# Mutations in a minibinder against DNA gyrase subunit A

The target was DNA gyrase subunit A from an unclassified Armatimonadota bacterium, possibly a single domain of it.

Target sequence: MAEAALIVTKNGYGKIVGTDDYPTRGRGGKGVRTFKVLDGDDAVAAAAHVQTGMGQRVLIVTAGGMALMTEVDNIATRSRTAGGVKLMEVDEGDEVAALVV

Starting binder: DQLEQIIRVARRELRILRRKQRDSGVDLTKPIKNFEFMLEVALSSKDIDEFLENYESLFPRDKNGKIDFTKPQNKKPKQ

Co-folded model of the target and the binder:
């Protein structure tokens, strides 16, 4: 089991990043600068500390009231600079608003 | 616990949406009803697993049990 950060964008892209891959004073959370996609029309919407290898489940919630439960271990672990993978279909005009860990 | 967090998130989002609808006049009935449903299921569930069972019917899965993002996710459970 290991601690990591889950980062999810407004458009439903996300990844797992190991805690060793970001500065200690960055501490995860809002404004993590590990998403290349965040330079364009997308932006980080939510971040959370998660544990890999434990079957932890997280719920991704949109502002439009849609939700998706997924397992942390099914989310791709990627380097700090890699783009995210699509975790959730987000309708036009909607956006990710929260993570429930 | 996750169920309590789901309830908190749904209540927070409802406050935001209701305020925005009142202040702007934009019709936000659909997202409001979606969160009202989420909250209703969460409040009537004893734990996260019961919540997911009633709510998860909206999350289609492929033959391997993985979520299929090419399919619609928005149908409400029938019962």
């Amino acid at each position: 089991m290991a601690e990591a950060a889950l980062i999810v964008t407004k458009n439903g892209y996300g990844k797992i990043v190991g805690t060793d891959d970001y500065p200690t004073r960055g501490r995860g959370g809002k404004g993590v600068r590990t998403f290349k996609v965040l330079d364009g029309d997308d932006a980080v919407a939510a971040a959370a500390h998660v544990q890999t290898g434990m079957g932890q489940r997280v719920l991704i919630v949109t502002a439009g009231g849609m939700a998706l439960m997924t397992e942390v271990d099914n989310i791709a672990t990627r380097s700090r600079t890699a783009g995210g993978v699509k975790l959730m279909e987000v309708d036009e005009g909607d956006e990710v608003a929260a993570l429930v860990v | 616990d996750q169920l309590e967090q789901i309830i908190r998130v749904a209540r927070r989002e409802l406050r935001i949406l209701r305020r925005k609808q009142r202040d702007s006049g934009v019709d936000l009935t659909k997202p409001i009803k979606n969160f009202e449903f989420m909250l209703e299921v969460a409040l009537s569930s004893k734990d996260i697993d019961e919540f997911l069972e009633n709510y998860e019917s909206l999350f289609p899965r492929d033959k391997n049990g993985k979520i299929d993002f090419t399919k619609p996710q928005n149908k409400k459970p029938k019962q």

All structures and effects on binding described here came from computation, not from experiment.

## Asn34Leu and Asp49Trp

Binder Asn34, in helix 2, hydrogen-bonded to the backbone of target Gly64 and touched Gly65, while Asp49, in helix 3, formed a salt bridge with target Arg57. Replacing both was predicted to be very harmful. No reliable complex emerged, perhaps because neither hydrophobic replacement could keep its polar pairing.

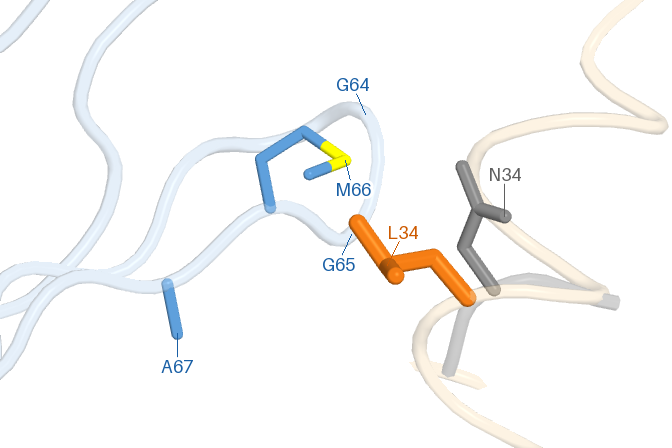
Asn34Leu laid onto the earlier pose near target Gly64 and Gly65, with the old side chain gray, the new one orange and target residues blue. Only one of the repeated predictions is pictured each time, with dashes for its possible hydrogen bonds; the discussion ignores those that don't recur across predictions.

## Phe59Trp and Phe69Leu

Of these binder loop residues, Phe59 had no consistent partner and Phe69 rested on target Leu68. The mutations were predicted to be harmless but no improvement, so the starting design remained the incumbent. Trp59 reached target Ala67 and Leu68, and Leu69 kept the Leu68 contact, suggesting that this edge accepts varied hydrophobic side chains.

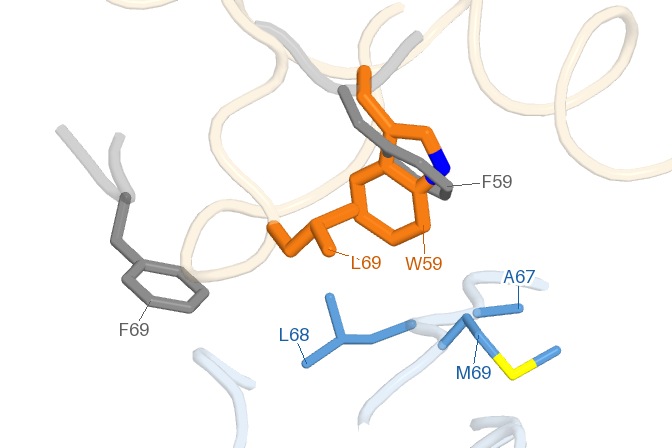
Phe59Trp and Phe69Leu near target Ala67 and Leu68, with the old binder laid onto the new pose.

## Ile6Val

Ile6, in binder helix 1, lay against target Leu59 and Val100. With valine there, the design was predicted to bind better and became the incumbent. Val6 touched only Val100. A lost contact hardly explains a gain, though the smaller side chain may have let the helix sit more comfortably.

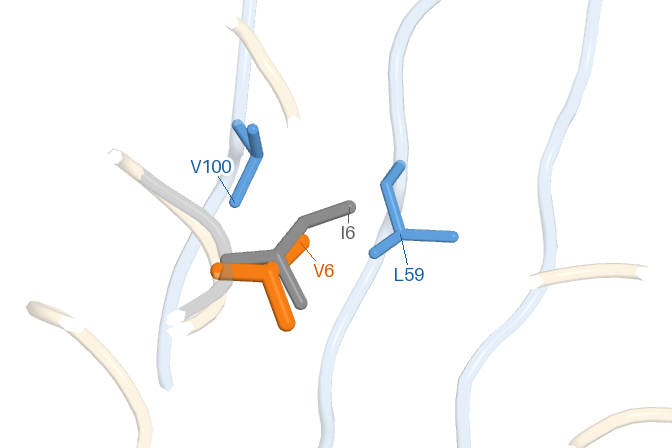
Ile6Val beside target Leu59 and Val100.

## Phe35Thr and Gln73Glu

Binder Phe35, in helix 2, covered target Val61, Ala63 and Gly65, whereas Gln73, in a loop, had no regular contact. The pair was predicted to impair binding severely, and its placement became uncertain. Losing the ring's broad nonpolar surface was the likelier cause, although neither mutation was tested alone.

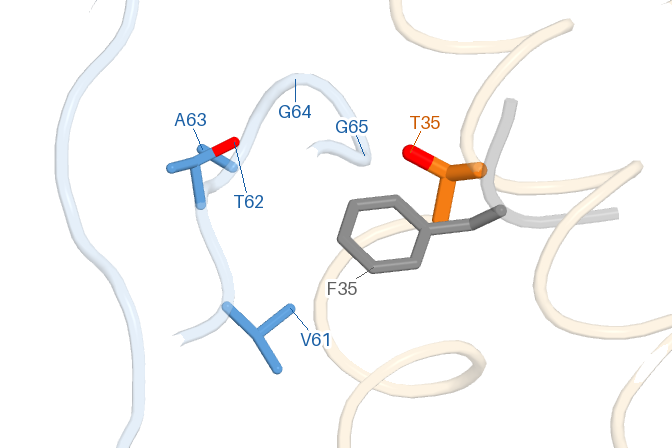
Phe35Thr beside target Val61, Ala63 and Gly65.

## Gln5Met, Ile48Gln, Leu52Glu and Glu56Tyr

Binder Gln5 touched target Val100 and hydrogen-bonded to the Val101 backbone. In helix 3, Ile48 and Leu52 pressed on target Met69, which Glu56 only grazed. This design was predicted to bind far worse than the incumbent. It had no dependable pose, plausibly because polar groups had replaced the hydrophobic cover over Met69.

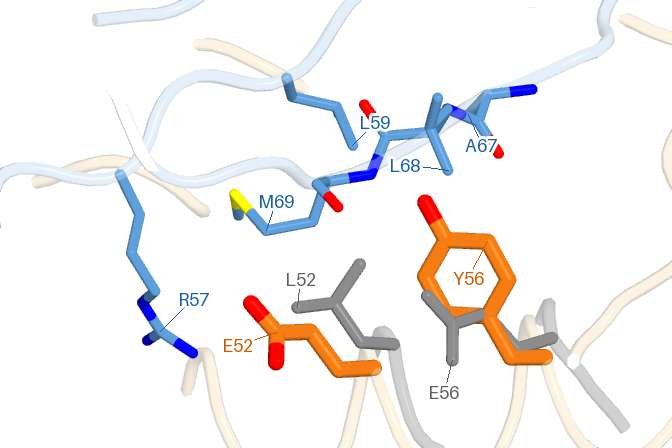
Leu52Glu and Glu56Tyr laid onto the earlier pose near target Leu59 and Met69.

## Gln2His, Phe51Tyr, Leu52Tyr and Glu56Leu

Binder Gln2 hydrogen-bonded to the backbone of target Arg57 and touched Val100 and Val101. Leu52 sat on target Met69, while Phe51 and Glu56 brushed Leu59 and Met69, respectively. Together the mutations were predicted to be very harmful. The new tyrosines may have crowded helix 3, but without a credible complex the cause stayed unclear.

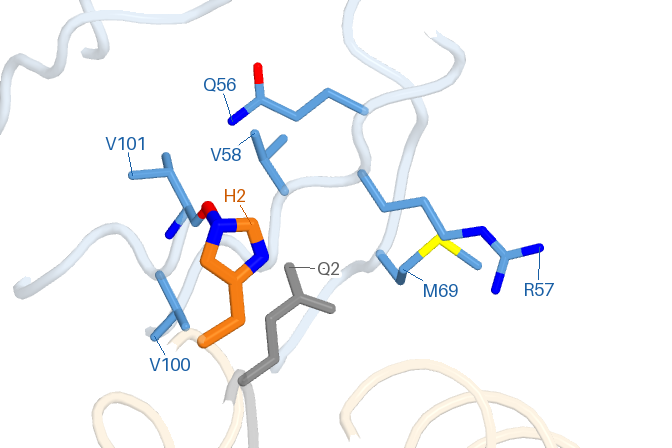
Gln2His beside target Arg57, Val100 and Val101.

## Leu17Lys, Phe35Tyr, Ile48Met and Phe59Gly

Binder Leu17 skimmed target Ala63, and Phe35 covered Val61, Ala63 and Gly65. In the incumbent, Ile48 met target Met69 and Phe59 met Met66. The combination was predicted to impair binding.

Lys17 and Tyr35 hydrogen-bonded to the backbones of target Ala63 and Thr62, respectively, and Met48 retained Met69. However, Tyr35 left Val61 and Ala63, Gly59 had no partner, and binder Gln2, Gln5 and Val9 lost packing against target Val100 or Ala98. The new hydrogen bonds apparently could not repay that loss.

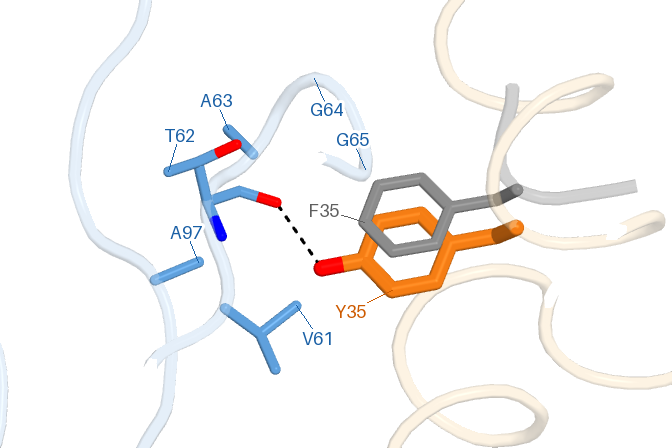
Phe35Tyr beside target Val61, Thr62, Ala63 and Gly65.

## Glu13Asp

Glu13, in binder helix 1, made only glancing contact with target Ala97. Shortening it was predicted to impair binding greatly, leaving no trustworthy pose. So marginal a contact does not explain this, though aspartate favors helices less and holds its charge closer to the backbone.

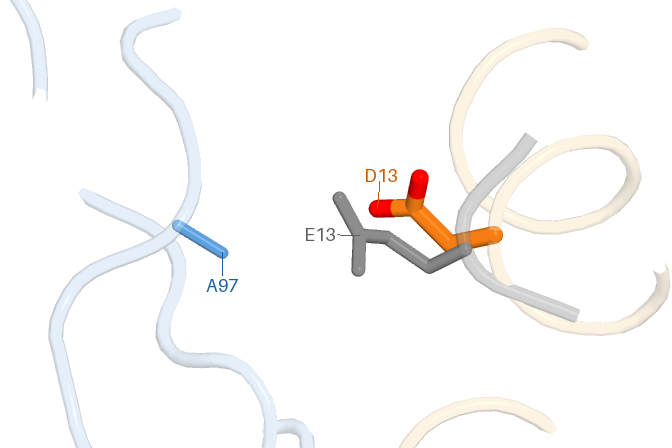
Glu13Asp laid onto the earlier pose near target Ala97.

## Gln2Val, Gln5Tyr, Glu13Tyr and Met38Asn

Binder Gln2 and Gln5 touched target Val100 and hydrogen-bonded to the Arg57 and Val101 backbones, respectively. Glu13 grazed target Ala97, and Met38, in helix 2, lay on Gly65. The resulting design was predicted to bind much worse and could not be placed reliably. Losing both hydrogen bonds along with methionine's nonpolar surface may have contributed.

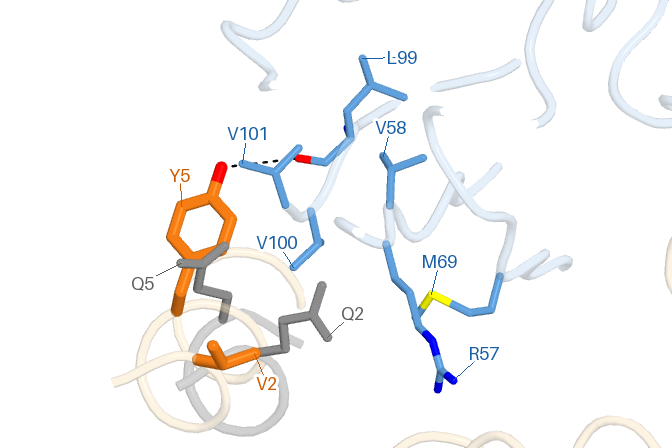
Gln2Val and Gln5Tyr near target Arg57, Val100 and Val101.

## Gln5Trp

Binder Gln5 lay on target Val100 and bonded to the Val101 backbone. Tryptophan in its place was predicted to be harmful. Trp5 kept Val100 but hydrogen-bonded to the target Leu99 backbone instead, and binder Val9 also reached Val100. The bulky ring may have shifted helix 1 unfavorably, though the contacts alone did not show why.

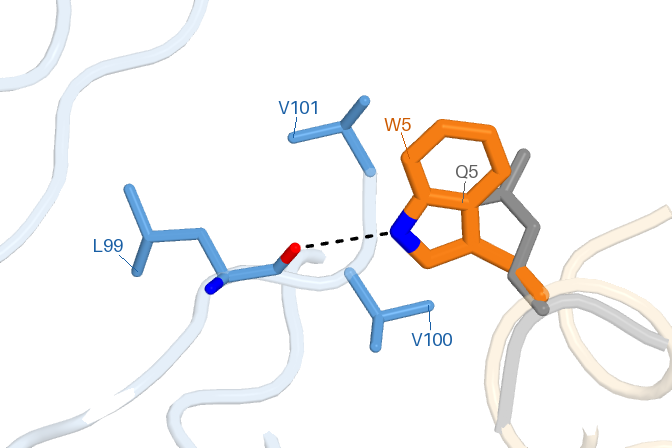
Gln5Trp beside target Leu99, Val100 and Val101.

## Val6Ile and Ile48Asp

Binder Val6 rested on target Val100, and Ile48 on target Met69. These mutations were predicted to impair binding sharply. Ile6 touched Leu59 instead, Asp48 traded Met69 for a salt bridge with target Arg57, and binder Gln2 slipped off Val100. Restoring Ile6 undid an earlier gain, and the salt bridge was probably poor compensation for lost hydrophobic contact, especially with binder Asp49 already alongside.

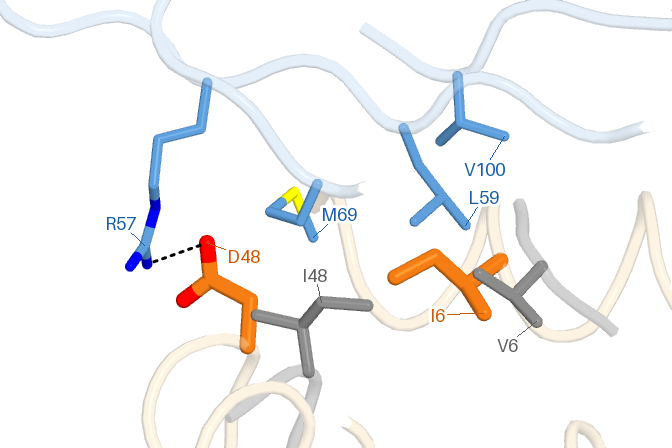
Val6Ile and Ile48Asp near target Arg57, Leu59, Met69 and Val100.

## Leu52Ile

Binder Leu52 leaned on target Met69. Its isomer was predicted to be harmless, with no clear gain, and was not kept. Ile52 held Met69 and added target Leu59, suggesting that aliphatic character mattered more here than exact branching.

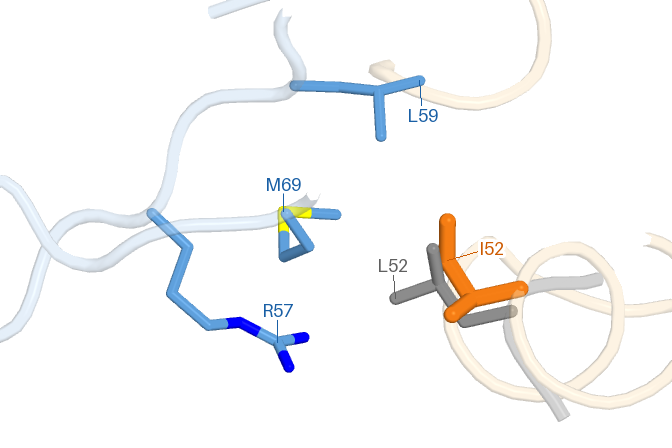
Leu52Ile beside target Leu59 and Met69.

## Met38Ile

Binder Met38 lay over target Gly65. With isoleucine, the design was predicted to bind worse. Ile38 still touched Gly65, binder Asn34 joined it, and binder Tyr55 gained a hydrogen bond to the target Ala67 backbone. These contacts did not account for the decline, but flexible methionine may fit a glycine surface better than a branched side chain.

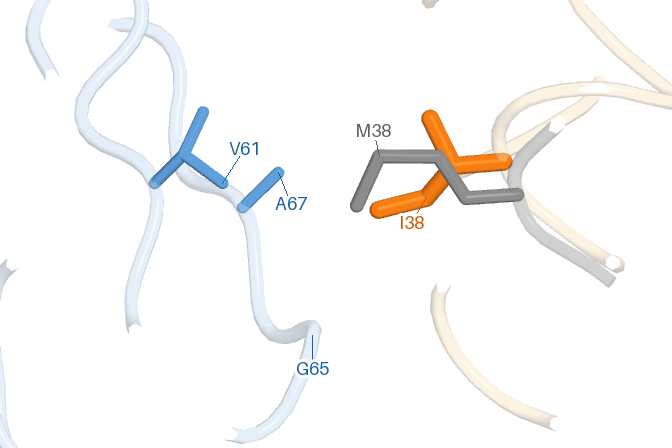
Met38Ile beside target Val61, Gly65 and Ala67.

## Phe69Tyr and Gln73Lys

Binder Phe69 touched target Leu68, while Gln73 had no lasting partner. The pair was predicted to be helpful, making this design the incumbent. Tyr69 lay against target Gly65 and Met66 and hydrogen-bonded to the Ala67 backbone, whereas Lys73 stayed free. Tyrosine's ability to combine packing with a hydrogen bond offered a likely reason, but the added positive charge could also have mattered.

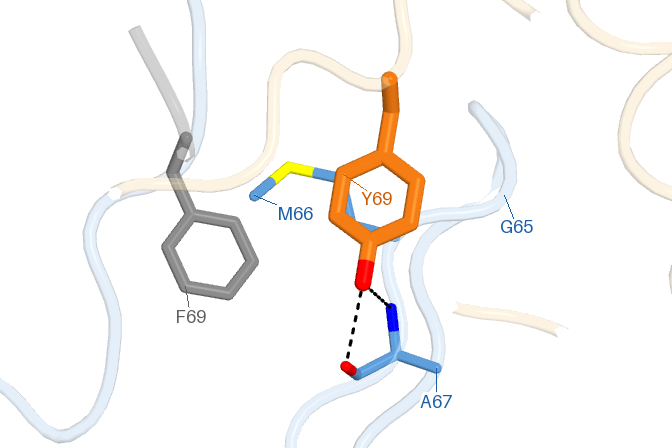
Phe69Tyr near target Gly65, Met66 and Ala67, with the old binder laid onto the new pose.

## Gln2Met, Glu13Met, Lys30Leu and Lys33Leu

Binder Gln2 bonded to the target Arg57 backbone and touched Val100 and Val101. Glu13 brushed target Ala63 and Ala97, while Lys30 and Lys33, in helix 2, had no consistent contacts. The set was predicted to improve binding and was carried forward.

Met2 gave up the hydrogen bond but spread across target Val58, Met69, Val100 and Val101. Met13 settled against Ala63 and Ala97, and neither leucine engaged the target. Wider hydrophobic coverage probably helped, though no mutation could be credited individually.

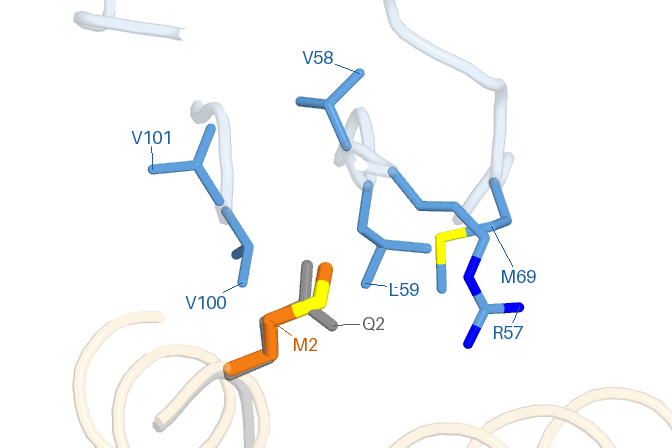
Gln2Met beside target Val58, Met69, Val100 and Val101.

## Met2Trp and Gln5His

Binder Met2 spanned target Val58, Met69, Val100 and Val101, and Gln5 now only skirted the last two. The aromatic replacements were predicted to be harmful. Trp2 kept those partners and added target Arg57, while His5 rested on Val100. Contacts did not explain the loss, although rigid rings may have fitted less well than flexible chains.

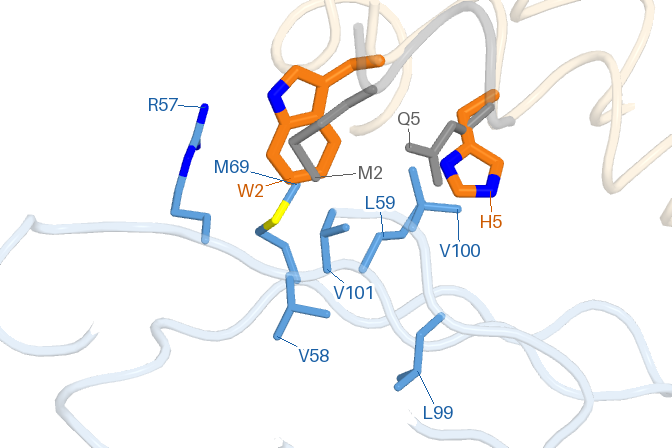
Met2Trp and Gln5His near target Arg57, Val58, Val100 and Val101.

## What the predictions favored

The best design carried Gln2Met, Ile6Val, Glu13Met, Lys30Leu, Lys33Leu, Phe69Tyr and Gln73Lys. It was predicted to bind far better than the start, with a confidently modelled interface.

Final binder: DMLEQVIRVARRMLRILRRKQRDSGVDLTLPILNFEFMLEVALSSKDIDEFLENYESLFPRDKNGKIDYTKPKNKKPKQ

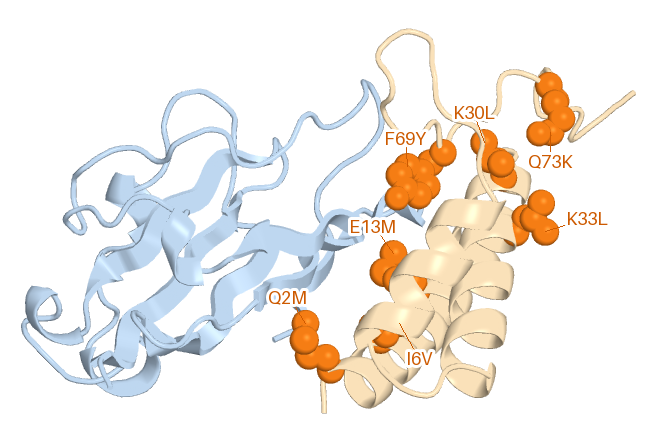
The final complex, with the target pale blue, the binder pale orange and side chains differing from the start as orange spheres.

The predictions favored moderately sized hydrophobic side chains over the target's strands. In helix 1, these were Met2 and Val6 around target Val100, Val9 on Ala98, and Met13 on Ala63 and Ala97. In helix 3, Ile48 and either leucine or isoleucine at position 52 covered target Met69. Binder Pro31, Phe35 and Met38 supplied nonpolar cover from target Val61 to Gly65.

The favored polar contacts were mostly with the target backbone: binder Asn34 to Gly64, Tyr55 to Gly65 and Tyr69 to Ala67. Binder Asp49 added the salt bridge to target Arg57.

Single mutations argued against binder Trp5, Ile6, Asp13 and Ile38. Combined mutations cautioned, less certainly, against polar residues at binder positions 48 and 52, replacing Phe35, aromatic rings at position 2, and removing Asn34 and Asp49 together.